Nanobody variants against a cyclic nucleotide-binding domain-containing protein

The target is a cyclic nucleotide-binding domain-containing protein from Alphaproteobacteria.

Target sequence: MIPADLAARALALGVHPPFDRLSAAELLLVARYFRRRVHAPGEIVLPAGQVAERLMVVMDGTALVADGPASSVFDAASTLFGLPIRADYRAGPDGAEILSLARPHLFTLARECPDFIVGFLSFEAGSA

Starting nanobody, numbered sequentially rather than by an antibody scheme: QVQLQESGGGLVQPGGSLRLSCAASGFTLDIYIMSWVRQAPGEGREWVSRILPGDGRAYYADSVKGRFTIARDNVKNTLYLLMDSLKSDDTAVYYCARLNIDFDREKFSFYWGQGTQVTVSS

Co-folded model of the target and the binder:
Amino acid sequence: MIPADLAARALALGVHPPFDRLSAAELLLVARYFRRRVHAPGEIVLPAGQVAERLMVVMDGTALVADGPASSVFDAASTLFGLPIRADYRAGPDGAEILSLARPHLFTLARECPDFIVGFLSFEAGSA
Amino acid sequence: QVQLQESGGGLVQPGGSLRLSCAASGFTLDIYIMSWVRQAPGEGREWVSRILPGDGRAYYADSVKGRFTIARDNVKNTLYLLMDSLKSDDTAVYYCARLNIDFDREKFSFYWGQGTQVTVSS
Repeated sequence: MIPADLAARALALGVHPPFDRLSAAELLLVARYFRRRVHAPGEIVLPAGQVAERLMVVMDGTALVADGPASSVFDAASTLFGLPIRADYRAGPDGAEILSLARPHLFTLARECPDFIVGFLSFEAGSA
Repeated sequence: QVQLQESGGGLVQPGGSLRLSCAASGFTLDIYIMSWVRQAPGEGREWVSRILPGDGRAYYADSVKGRFTIARDNVKNTLYLLMDSLKSDDTAVYYCARLNIDFDREKFSFYWGQGTQVTVSS
């Protein structure tokens, strides 16, 4: 039996690249590690200065970093390569609905679902 | 010790073709995610193509899709990039890269080759 909350997270992730290339079974596997939060406008989502503890996926609304818009998936470089976050990430003026993955689970998923990782390996020059 | 050695670069006319090779030693290619990455003068590194371990599912950057093919020869332990319909924008140093996942330190990194120059010029 698939819990309704898990199925909803899998469906929500599945419309976003790179998750949109995963099978239904893979989406359910991945989705069990994600948590949903709604952030108020301007709320700090990831503070600068440390390695990101969670990978963030913006499902609705927007996120901002430093002077402009953030990627809908952030901070991939910090989460993958262990680099300190350089500036605060904040929810935009209409807030943000975010699914997030604790960083240790990224490495669990790298073993269990390698196709998941390929989508996040596109990154800025010099990050690796 | 892990080594990656690229070859097959050179000067080619627009619309031409090249095959790049990456000879690997110190590890078995087919159990790792392998990539081609390029760097044009004055620019950052841009991923070009990746191939998964096992069945060899391949991925391509939009800029090369339909023109480039990644392939692996497990007998020769060699990775290839077959480049067709080359454009001046494809001028770069091309690197072979192996993804390394350190599960204990929770960190991704790459082992890089030395690179091979591709120049597309009329």

All structures and effects on binding are computed, so they are plausible estimates rather than measurements.

Round 1 pairs L99P and F108L in the binder's CDR3. L99 touches target L121, while F108 lies against target L80, F81, L106, F107 and I117 and shares a backbone hydrogen bond with L80. The double edit is predicted to weaken binding. No reliable pose emerges. Proline may distort the loop and leucine may fill too little space, but the effects cannot be separated.

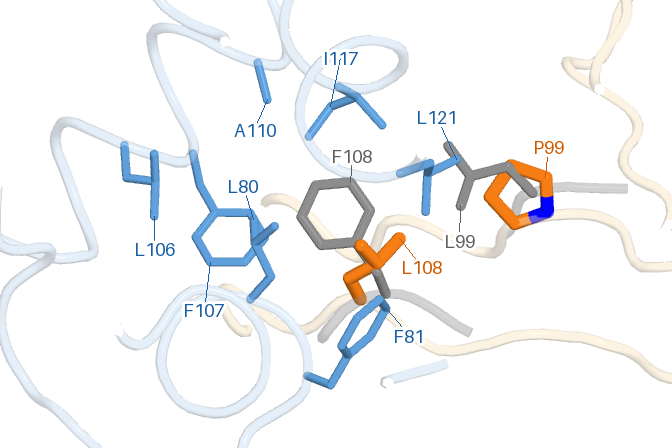
L99P and F108L near target L80, F81, F107 and L121, with old side chains gray, new ones orange and target residues blue. The close-ups each come from a single predicted structure, whose polar contacts are dashed; some don't hold up in repeat predictions, and the text doesn't count them.

Round 2 makes E106D in CDR3. The glutamate forms a salt bridge and a backbone hydrogen bond with target R103, and touches target P104 and F107. Predicted binding after E106D is weaker. The binder cannot be placed with confidence, so contacts offer no explanation, though keeping the charge is apparently not enough.

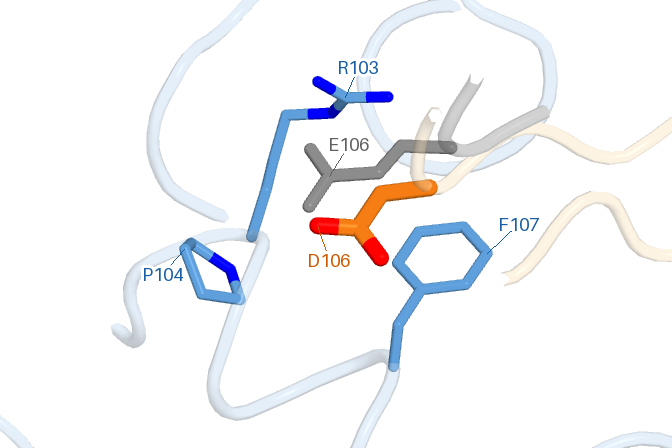
E106D beside target R103, P104 and F107.

Round 3 replaces the same glutamate, the partner of target R103, through E106P. The variant is predicted to be a better binder than the start. Proline keeps the backbone hydrogen bond and rests against target R103 and F107. The salt bridge goes, as does one between binder R57 and target D115, so a stiffer loop may matter more here than charge. E106P enters the working design.

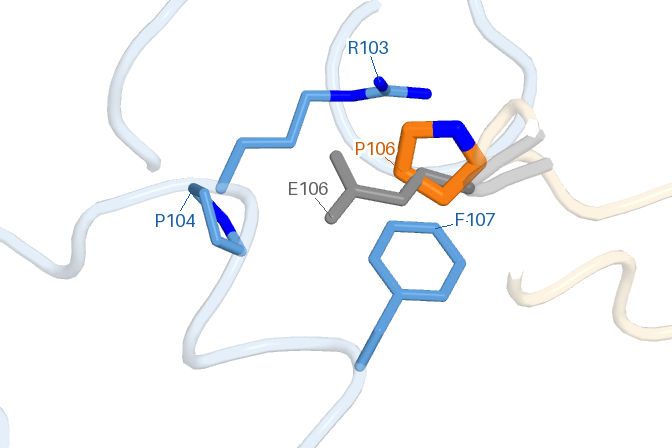
E106P beside target R103, P104 and F107.

Round 4 tries F108I, where the ring now contacts target L80, F81, F107, I117 and L121. When introduced into the working design, F108I impairs modelled binding. Isoleucine retains the backbone bond and all these neighbors except L121. A smaller, branched side chain probably fills this hydrophobic pocket less well.

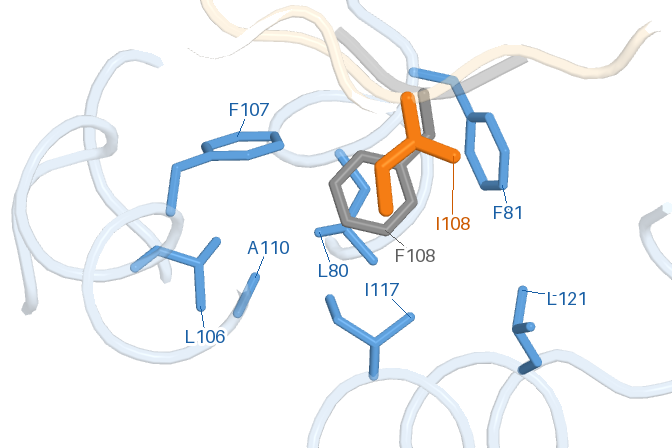
F108I among target L80, F81, F107, I117 and L121.

Round 5 makes R50L in CDR2, where arginine lies against target L121 and hydrogen-bonds to its backbone. Under R50L, the interface is expected to become weaker. Leucine touches target V118 and L121, and binder R57 regains its salt bridge to target D115. These gains apparently do not repay the lost hydrogen bond.

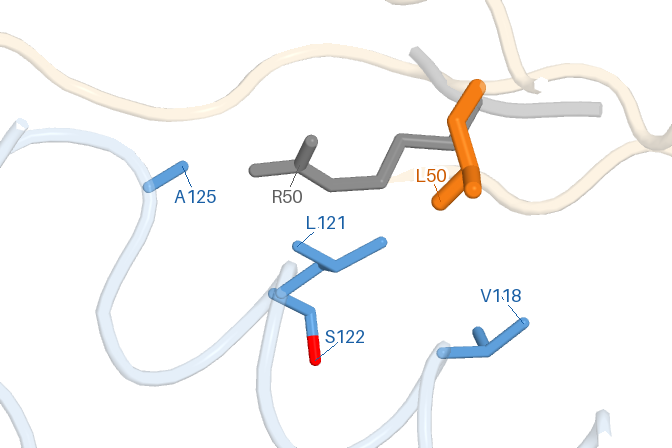
R50L near target V118, L121 and S122.

Round 6 combines D102Y and F108Y in CDR3. D102 only grazes target F107, while F108 occupies the pocket around target L80, F81 and I117. Together the edits greatly weaken predicted binding. There is no dependable pose. Burying a hydroxyl in the pocket could be costly, but the added bulk at binder position 102 could also be responsible.

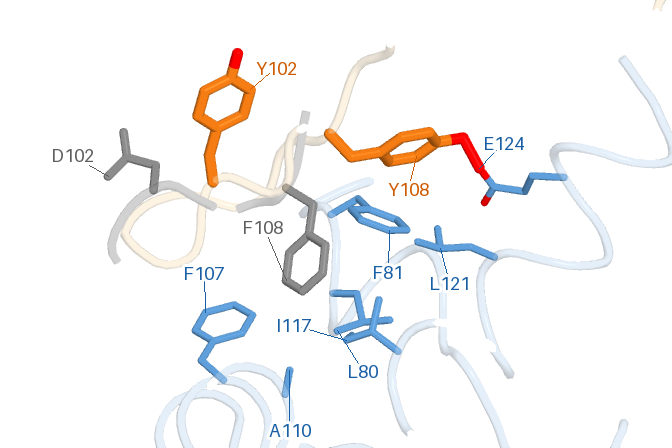
D102Y and F108Y with target L80, F81, F107 and I117.

Round 7 tests R50F, again replacing the arginine that bonds to the backbone of target L121. This CDR2 edit weakens computed binding to the target. Like leucine, the ring touches target V118 and L121, and the bridge from binder R57 to target D115 returns. A larger nonpolar surface seems no substitute for the hydrogen bond either.

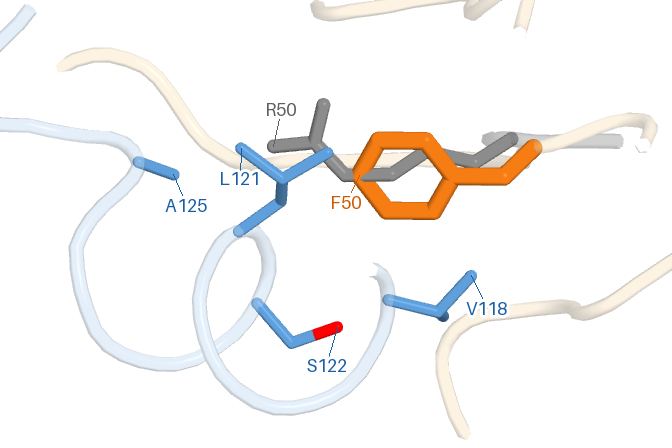
R50F near target V118, L121 and S122.

Round 8 makes L52T in CDR2, where leucine only brushes target D115 and V118. Predicted binding after L52T is stronger. Threonine sits against target P114 and D115 and hydrogen-bonds to D115. Binder R57 also gains contact with D115, a hydrogen bond to the backbone of target R21 and a salt bridge with target E26. A small polar residue probably lets the loop settle closer. L52T joins E106P in the working design.

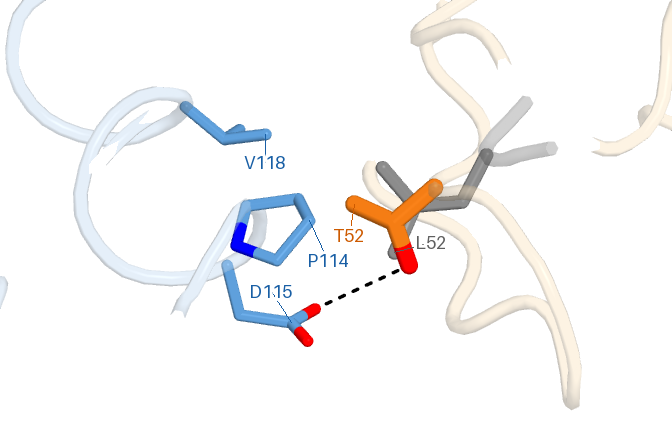
L52T beside target P114, D115 and V118.

Round 9 tries F108L alone, replacing a ring that touches target L80, F81, F107, A110 and I117. The result is predicted to be a far poorer binder than the working design. Leucine keeps the backbone bond but misses A110 and I117. Binder T52 loses its hold on target D115, and binder R57 its bond to target R21. Although binder P106 gains contact with target R103, an underfilled pocket seems to unsettle CDR2.

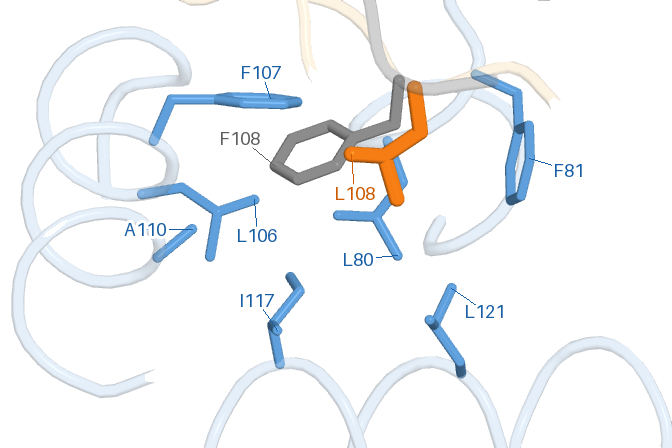
F108L among target L80, F81, F107, A110 and I117.

Round 10 pairs I31D in CDR1 with K107R in CDR3. I31 has no lasting contact with the target, and K107 leans on target F81. Introduced together, these edits improve modelled binding. D31 likewise makes no steady contact and R107 still meets F81, so the contacts do not explain the gain, and neither edit can be credited alone. Both enter the working design.

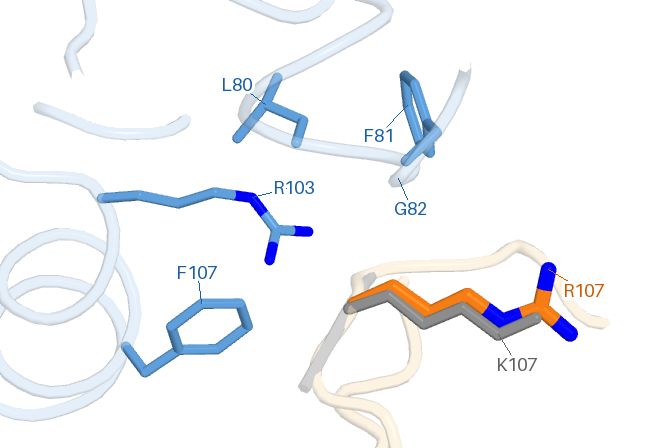
K107R near target L80, F81 and G82.

Round 11 makes T52R, replacing the threonine that touches target P114 and hydrogen-bonds to target D115. Under T52R, the interface is expected to become much weaker. Arginine forms a salt bridge with D115, but binder I33 and P53 lose target P114, and binder R57 loses its bridge to target E26. The long side chain probably pushes its neighbors away despite its complementary charge.

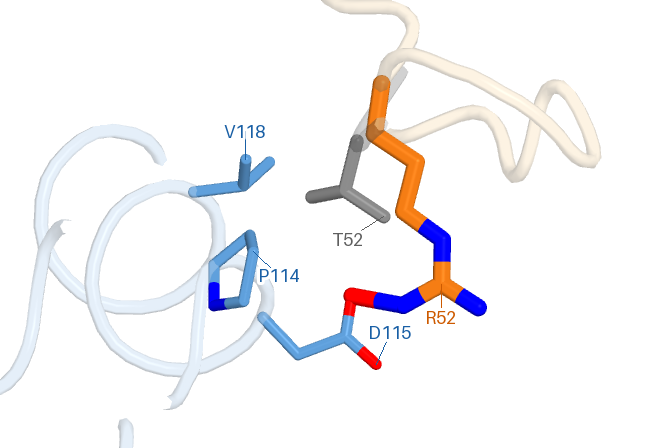
T52R beside target P114, D115 and V118.

Round 12 tests T52F on the same threonine, next to target P114 and D115. T52F sharply weakens predicted binding. The ring touches target V118 instead and cannot hydrogen-bond to D115, while binder I33 comes away from target P114, I117 and V118. Again, the space seems too tight for a large residue.

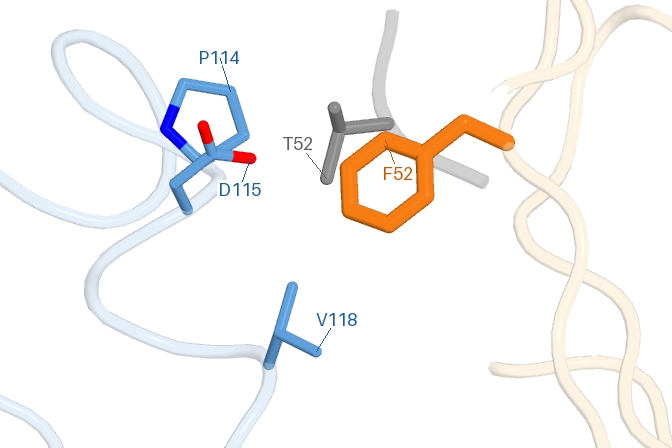
T52F beside target P114, D115 and V118.

Round 13 applies F108I to the current working design, whose ring contacts target L80, F81, L106, F107, A110 and I117. This CDR3 edit is predicted to weaken binding greatly. Isoleucine keeps the backbone bond but reaches neither L106 nor A110 on the target. Binder T52 also loses its packing against target D115, and binder L99 against target L121. Incomplete filling is again the likely cause.

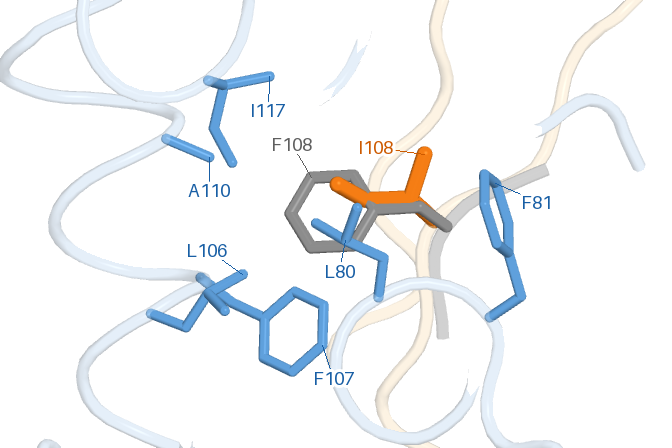
F108I among target L80, F81, L106, F107, A110 and I117.

Round 14 makes F108A, putting a methyl group in place of the side chain that spans that pocket. Computed binding after F108A is far weaker. Alanine keeps the backbone bond but touches only target L80 and F81. Binder I33 trades target P114 and I117 for L121, and binder L99 picks up target F81. The backbone bond apparently needs side-chain packing behind it.

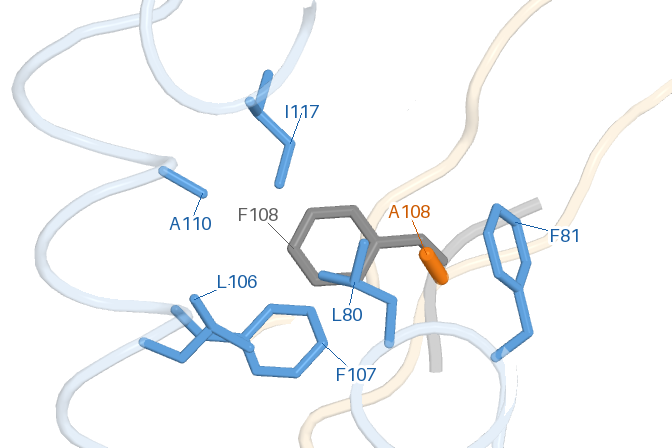
F108A among target L80, F81, L106, F107, A110 and I117.

Round 15 tries T52I, exchanging the threonine bonded to target D115 for another beta-branched residue. The prediction is a far poorer binder than the working design. Isoleucine only skims target D115 and V118, much as leucine does. Binder I33 and P53 lose target P114, and I33 also loses target I117. This suggests that threonine's hydroxyl and small size matter more than its branching.

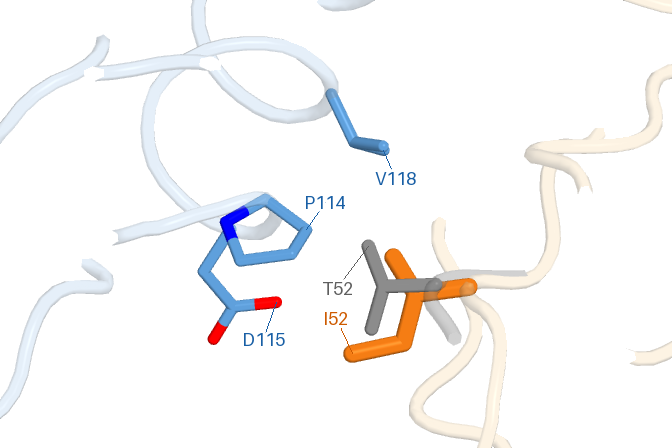
T52I beside target P114, D115 and V118.

Round 16 makes R50T at the arginine that contacts and hydrogen-bonds to target L121. When introduced into this binder, R50T impairs predicted binding. Threonine touches only target V118. Although polar, it is probably too short to reach the backbone of L121.

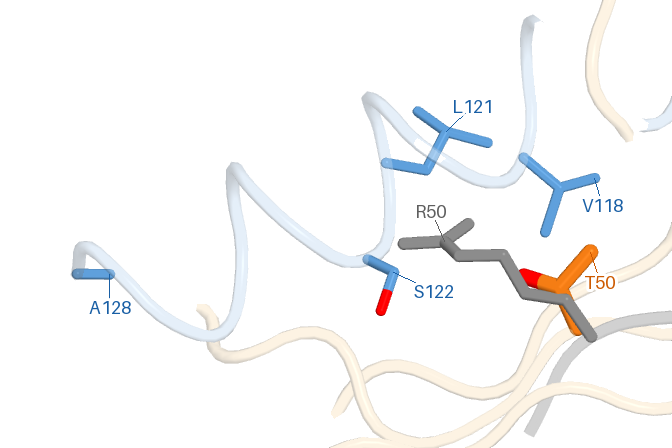
R50T near target V118, L121 and S122.

The best design overall is the working design from round 10, which carries I31D, L52T, E106P and K107R and is predicted to bind far better than the start, with a confidently modelled interface.

Final sequence: QVQLQESGGGLVQPGGSLRLSCAASGFTLDDYIMSWVRQAPGEGREWVSRITPGDGRAYYADSVKGRFTIARDNVKNTLYLLMDSLKSDDTAVYYCARLNIDFDRPRFSFYWGQGTQVTVSS

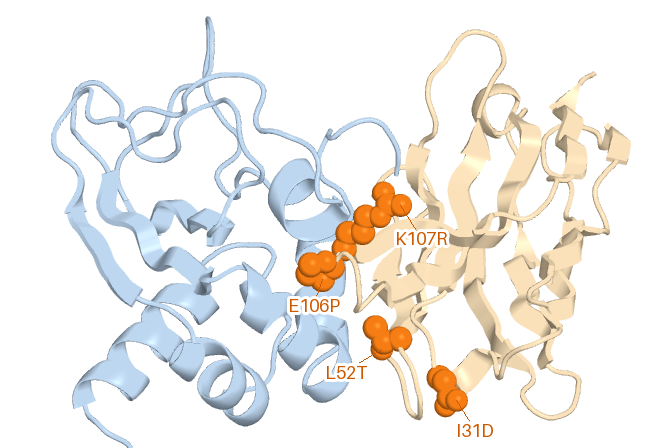
The final complex, with the target pale blue, the binder pale orange and side chains that differ from the start as orange spheres.

The predictions favor a binder that fills the hydrophobic pocket of target L80, F81, L106, F107, A110 and I117 with phenylalanine at binder position 108. They prefer proline to either acid at binder position 106, even beside target R103. In CDR2 they favor a long hydrogen-bond donor, R50, for the backbone of target L121, and a small hydroxyl-bearing residue, T52, for target D115. That small residue appears to leave room for binder I33 and P53 to meet target P114, and for binder R57 to reach target R21 and E26. Binder D31 and R107 are supported only as a pair.

The predictions argue against smaller aliphatic residues at binder position 108, bulky or nonpolar ones at 52, and nonpolar or short ones at 50. L99P, D102Y and F108Y appear only in double edits that fare worse, so they call for caution, although their individual effects are unknown.